Target: a bacterial GIY-YIG nuclease family protein, with sequence MAVKRKTWLVYIVQCEDGTLYTGITNRLEHRLAMHNLGKGARYTQSRRPVTLVYQQNARNKSFAAKKEARIKSLSRQEKLTLIRKTSLNREPG

Starting nanobody (numbered sequentially along the chain): QVQLVESGGGLVQTGDSLRLSCAASGRTDGVHGMGWFRQAPGKERELVAAINLLIGKTYYADFAKGRFTISRDNAKNMLYLRMSSLKPEDTAVYYCAASKSVPQLFKVEKVGYWGQGTQVTVSS

Folding the sequences together gives this model.
Amino acid sequence: MAVKRKTWLVYIVQCEDGTLYTGITNRLEHRLAMHNLGKGARYTQSRRPVTLVYQQNARNKSFAAKKEARIKSLSRQEKLTLIRKTSLNREPG
Amino acid sequence: QVQLVESGGGLVQTGDSLRLSCAASGRTDGVHGMGWFRQAPGKERELVAAINLLIGKTYYADFAKGRFTISRDNAKNMLYLRMSSLKPEDTAVYYCAASKSVPQLFKVEKVGYWGQGTQVTVSS
């Protein structure tokens, strides 16, 4: 059994109103719980509950922040395409 | 505007299986949650199952777990509900529903679009 380590990642959540929110974290489960308790981001407080729809690991926080910035520059349709490709191509391991 | 048309309902016996279909058409590009509701006589409409169209995650009411399966065919814009081990208490009108997200399906008043419903009657 491998020792779990804190891995930085970029994620997208879908809000209750269908909008998308992008963030980074090294504690994904905790961060999602905070969003849904209203203790996450101002954007998501009034748009709860949120659902995880995308995640991508990053080597460190700096790379996660770069990935976050790139995703935030995408159009909504480009984000949806990214999410769909990841869901269709998801494999174990 | 989204149109939803259900089919596949009917009269069956206890223990039977039945598959409901829902054809979605119109402006579906903002629809990211779909599901099935049911309403028995004298009861409130209740969620049966839902699916997140972005990631494929499914959600079931407790009474449906293990007996019902929601699925989709994105190429045909079809939603399905496979019901097995049917019981008389499953007798209801079943409605296809669509919204911007799955959480909007958790409250009936937030559902974006409804079909006209298909009757399922399960005899003892």

All structures and outcomes below are model-based predictions, and none has been tested by experiment.

## Round 1

The mutations N52G, L54P and S101D are predicted to be highly damaging. In the starting binder, CDR2 residue N52 hydrogen-bonds to target Q14, while L54 rests against target L80 and makes a backbone hydrogen bond to S87. In CDR3, S101 bonds to the backbone of target E16. The variant has no reliable pose. Plausibly, glycine forfeits a hydrogen bond, proline constrains the loop, and aspartate is repelled by target E16 and D17.

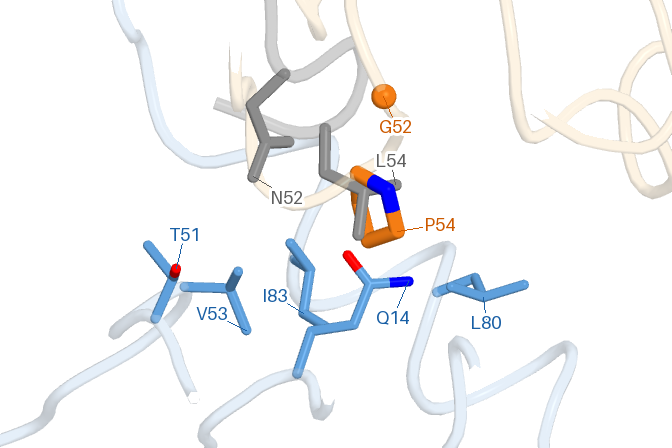
L54P and N52G near target Q14, V53 and L80, with old side chains gray, new ones orange and target residues blue. Throughout, dashed lines are the polar contacts of just the one model drawn; some don't hold up in repeat predictions, and the text doesn't count them.

## Round 2

Together, I55V, K57R and P103M are predicted to boost binding greatly. Binder V55 retains isoleucine's contact with target V53, and R57 forms a salt bridge with target E91 where lysine had no stable partner. In CDR3, proline lay against only target P49, whereas the longer, flexible methionine also reaches Q14, C15, E16 and T51. Binder K110 adds packing to its salt bridge with target E16. Broader coverage may explain the gain, though no mutation is isolated. This variant becomes the running best.

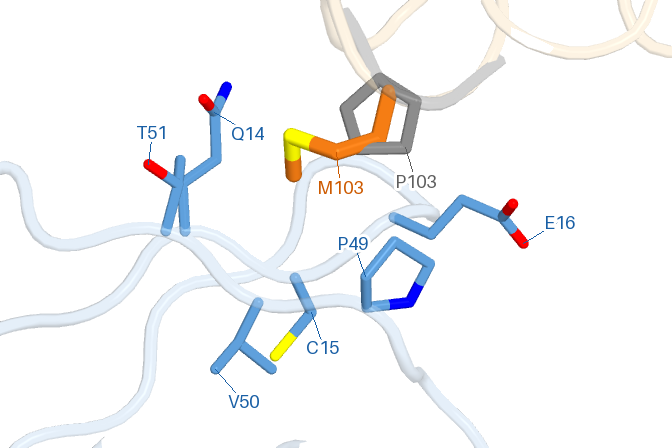
P103M beside target Q14, C15, E16, P49 and T51.

## Round 3

G56Y, T58L and Q104K are computed to be very unfavorable. Binder positions 56 and 58 had no lasting target contact, but Q104 lay against target E16 and hydrogen-bonded to its backbone. No dependable pose emerges. Lysine might suit an acidic neighbor yet fail to reproduce that bond, and replacing glycine could strain CDR2.

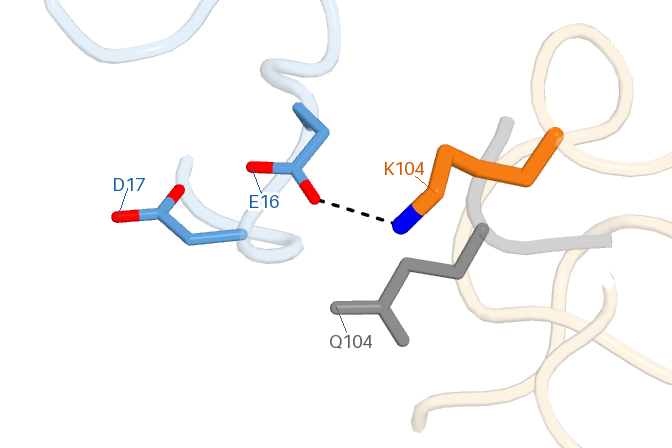
Q104K beside target E16 and D17.

## Round 4

The combination H32W, Y59H and K100N is predicted to be advantageous. In CDR1, tryptophan trades histidine's hydrogen bond to target R76 for packing against helical residues L80 and R84. Binder L54 leaves target Q14 and now also meets V53, I83 and R84. Meanwhile, H59 loses a faint contact with target T51, and N100 only grazes target Q14, D17 and G18, where lysine had rested on D17. Better nonpolar packing along the helix is a likely source of the gain. All three mutations enter the running best.

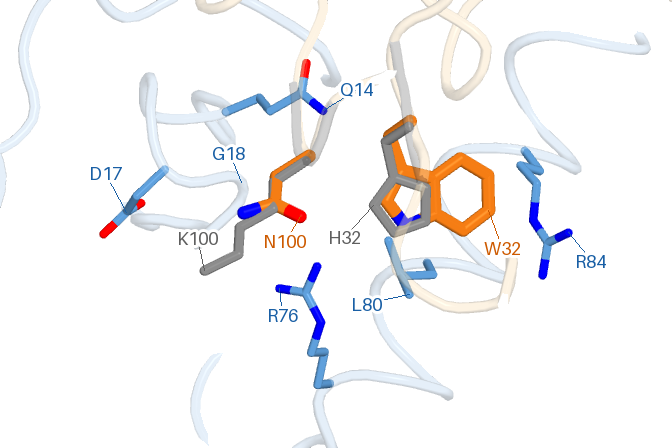
H32W and K100N near target D17, R76, L80 and R84.

## Round 5

N100K with M103L is predicted to be tolerated, with essentially no change. Lysine again lies against target D17. Leucine keeps most of methionine's contacts, exchanging target Q14 for V50, while binder S101 picks up Q14. This patch appears to accept either nonpolar side chain. The running best is unchanged.

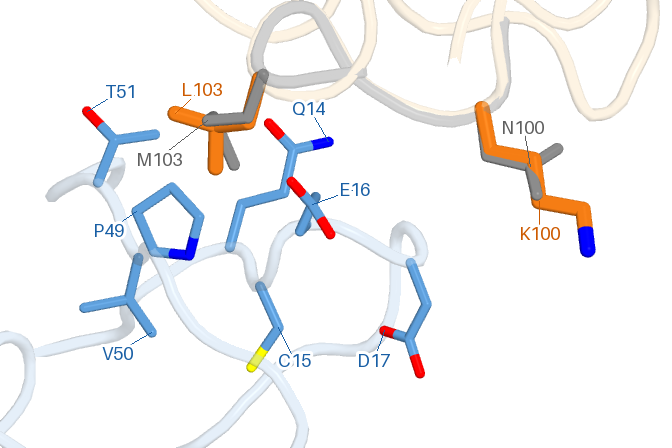
M103L and N100K near target E16, D17, P49 and V50.

## Round 6

V55N, M103I and K110Y are predicted to diminish binding sharply. The model cannot place this variant with confidence. Tyrosine removes the charge that paired with target E16, asparagine puts a polar group beside target V53, and β-branched isoleucine may fit the P49 patch poorly. Any of these could contribute.

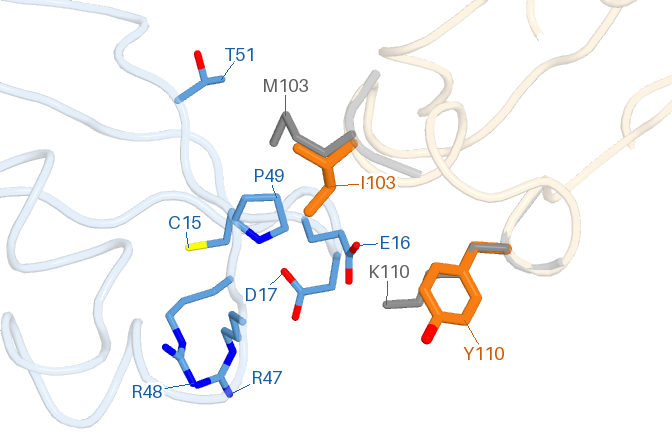
M103I and K110Y near target E16 and P49, with the variant overlaid on the earlier pose.

## Round 7

V55I, N100H and K110Y are computed to be strongly unfavorable. Again the pose is unresolved. Isoleucine at binder position 55 already packed on target V53 in the starting design, and N100 made only slight contacts. Loss of the salt bridge from K110 to target E16, shared with round 6, is therefore the leading suspect.

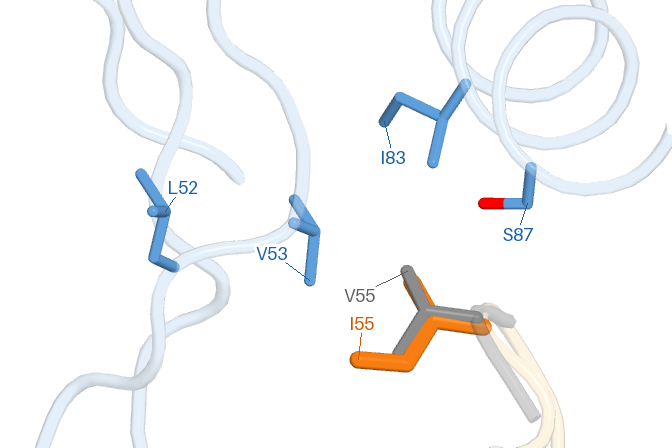
V55I beside target L52, V53 and I83.

## Round 8

Introducing N52H, R57Y and N100R is predicted to be severely damaging. In the running best, R57 now hydrogen-bonds to target T51 and the backbone of L52, and binder N52 bonds to target Q14. The variant yields no credible pose. Rigid rings may be unable to reproduce these bonds to the target's strands, while the role of R100 is unclear.

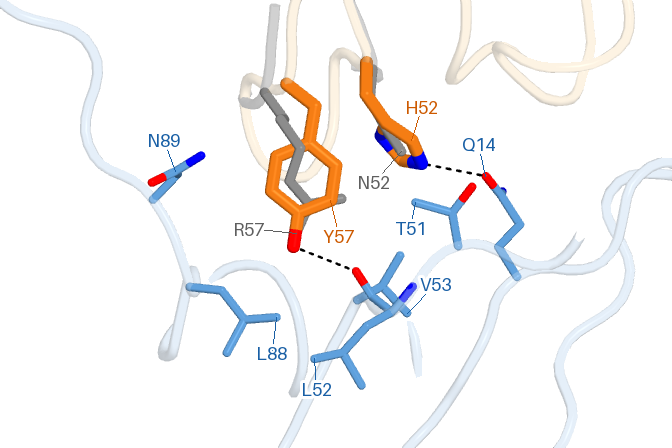
R57Y and N52H near target Q14, T51 and L52.

## Round 9

W32Y, R57K and Q104T are predicted to diminish binding substantially. Although each is fairly conservative, no trustworthy pose results. Tyrosine offers target L80 and R84 less surface, lysine lacks arginine's multiple donor nitrogens, and threonine may be too short to reach the target E16 backbone. Several modest losses could add up.

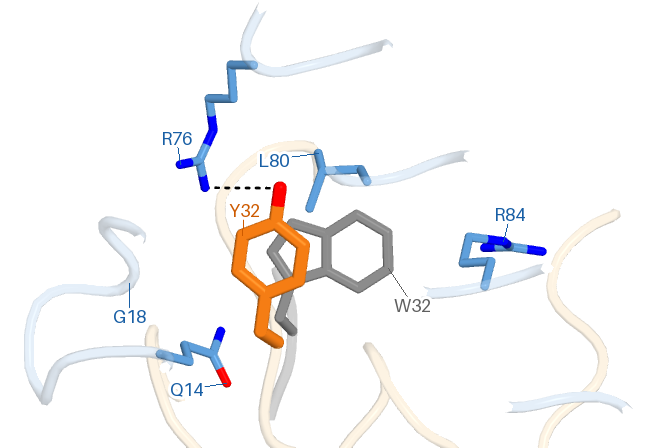
W32Y beside target R76, L80 and R84.

## Round 10

The set N52L, L54N and N100S is computed to be highly unfavorable. Placement of the binder becomes uncertain. The CDR2 mutations reverse the local chemistry: leucine cannot hydrogen-bond to target Q14, and asparagine is a poor match for the largely nonpolar surface of target V53, L80 and I83. The lightly engaged position 100 probably matters less.

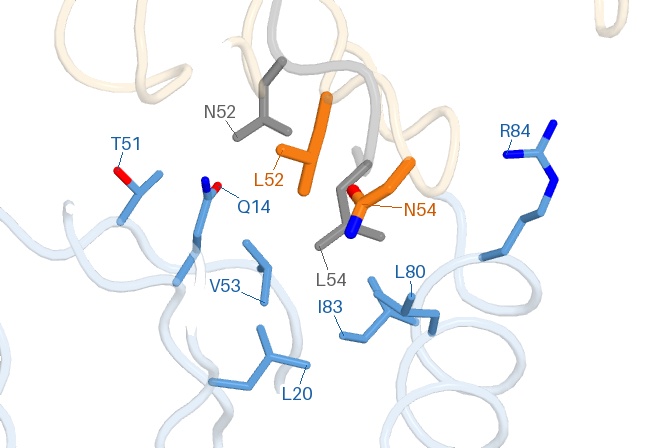
L54N and N52L near target Q14, V53, L80 and I83.

## Round 11

N52Y, V55I and S101V are predicted to be very damaging. The binder shifts on the target. Y52 loses the bond to target Q14 and merely brushes T51, while V101 packs on target Q14 and E16 but has no hydroxyl for the backbone bond. Binder I55 adds target L52, and W32 gains Q14, but M103 separates from target Q14, C15 and E16. The new packing apparently cannot repay these losses.

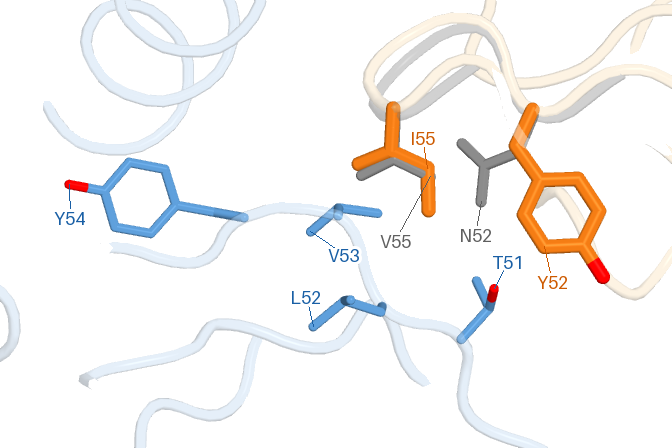
V55I and N52Y near target T51, L52 and V53, with the old binder overlaid on the new pose.

## Round 12

A steep drop in binding is predicted for L54G, N100G and K110Y. The model settles on no clear pose. Glycine at 54 removes the side chain that spanned target V53, L80, I83 and R84, and tyrosine again abolishes the salt bridge to target E16. Two glycines may also loosen the loops.

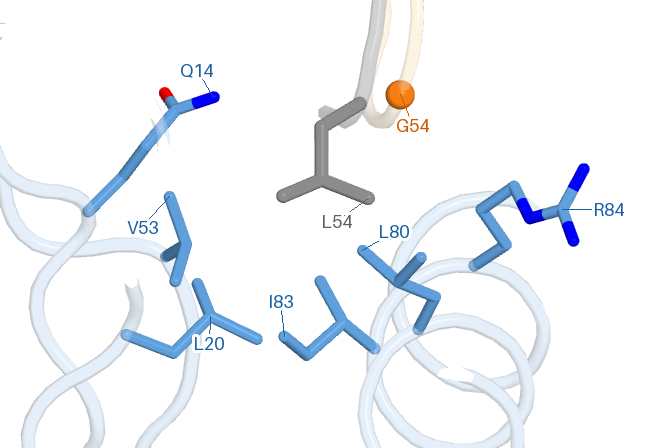
L54G near target V53, L80, I83 and R84, with the variant overlaid on the earlier pose.

## Round 13

W32E, N52S and K110G are computed to be markedly unfavorable. Binder E32 forms a salt bridge with target R84 in place of tryptophan's packing. However, S52 and G110 have no persistent target contact, and binder Q104 loses its bond to the target E16 backbone. One new ion pair seems insufficient to replace the links to target Q14 and E16.

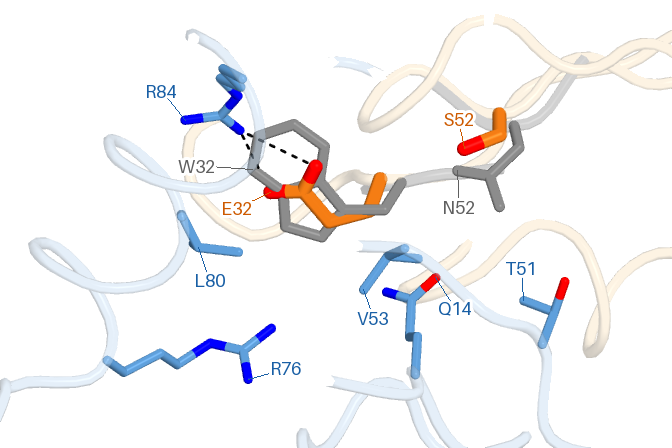
W32E and N52S near target Q14, L80 and R84.

## Round 14

W32N, L54I and M103L are predicted to diminish binding heavily. No convincing pose is found. Because L103 was accommodated in round 5, suspicion falls on the other two mutations. Asparagine offers target L80 little nonpolar surface, and isoleucine's branching may disturb the fit between target V53 and the helix.

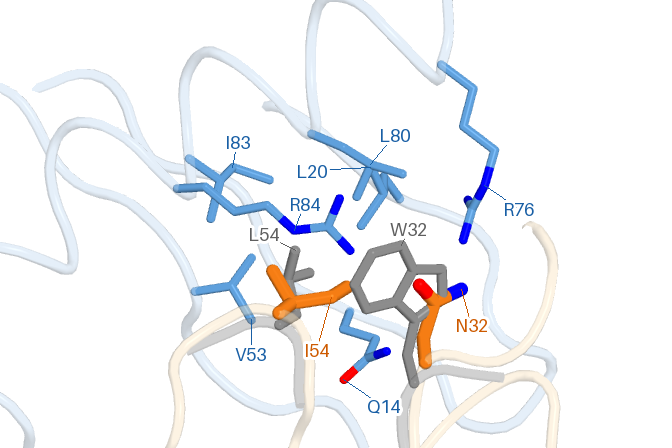
L54I and W32N near target V53, L80, I83 and R84.

## Round 15

The pair W32L and N100K is predicted to boost binding. Leucine touches target Q14, G18, R76, L80 and R84 only lightly, while lysine regains its contact with target D17, where a positive charge is plausibly welcome. N100K brought no net gain alongside M103L, so leucine at 32 may contribute, although its sparse contacts do not explain how. Both mutations join the running best.

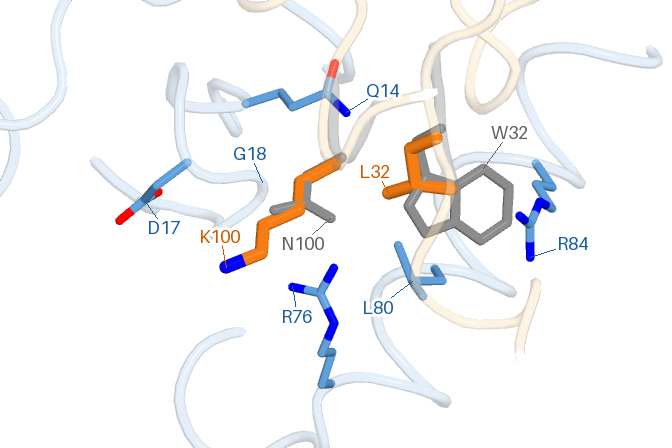
W32L and N100K near target D17, R76, L80 and R84.

## Round 16

L32I, L53I and L54Q are predicted to be strongly damaging. The variant lacks a well-defined pose. Binder L32 and L53 touched the target only faintly, the latter at R84, whereas L54 was well packed. A polar glutamine against target V53, L80 and I83 is the likeliest cause, though the isoleucines could also alter loop shape.

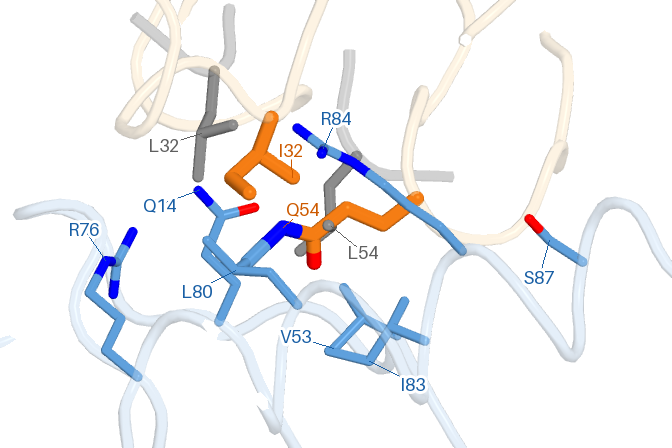
L54Q and L32I near target V53, L80, I83 and R84.

## Final design

The best design overall comes from round 15 and carries H32L, I55V, K57R, Y59H and P103M. It has a confidently modeled interface and is predicted to bind far better than the starting nanobody.

Final sequence: QVQLVESGGGLVQTGDSLRLSCAASGRTDGVLGMGWFRQAPGKERELVAAINLLVGRTHYADFAKGRFTISRDNAKNMLYLRMSSLKPEDTAVYYCAASKSVMQLFKVEKVGYWGQGTQVTVSS

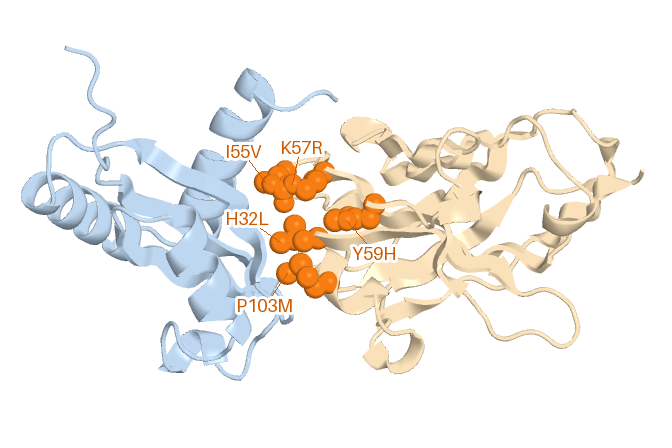
The final complex, with the target pale blue, the binder pale orange and side chains that differ from the start as orange spheres.

The predictions favor a binder that combines nonpolar packing with well-placed polar bonds. In CDR2, they favor leucine at 54 against target V53, L80, I83 and R84, with a small aliphatic residue at 55. Binder N52 supplies a hydrogen bond to target Q14, and R57 bonds to target T51 and the L52 backbone. In CDR3, methionine or leucine at 103 covers the patch around target P49, S101 and Q104 bond to the target E16 backbone, and K110 and K100 face acidic E16 and D17. In CDR1, leucine at 32 fares best in the combinations tried, with tryptophan also accepted.

The models disfavor replacing binder N52 or L54, removing the charge at 110, and giving up the hydrogen bonds from 57, 101 or 104. Because mutations were always combined, these individual preferences remain inferences, best supported at 52, 54 and 110, where replacements repeatedly accompany large predicted losses.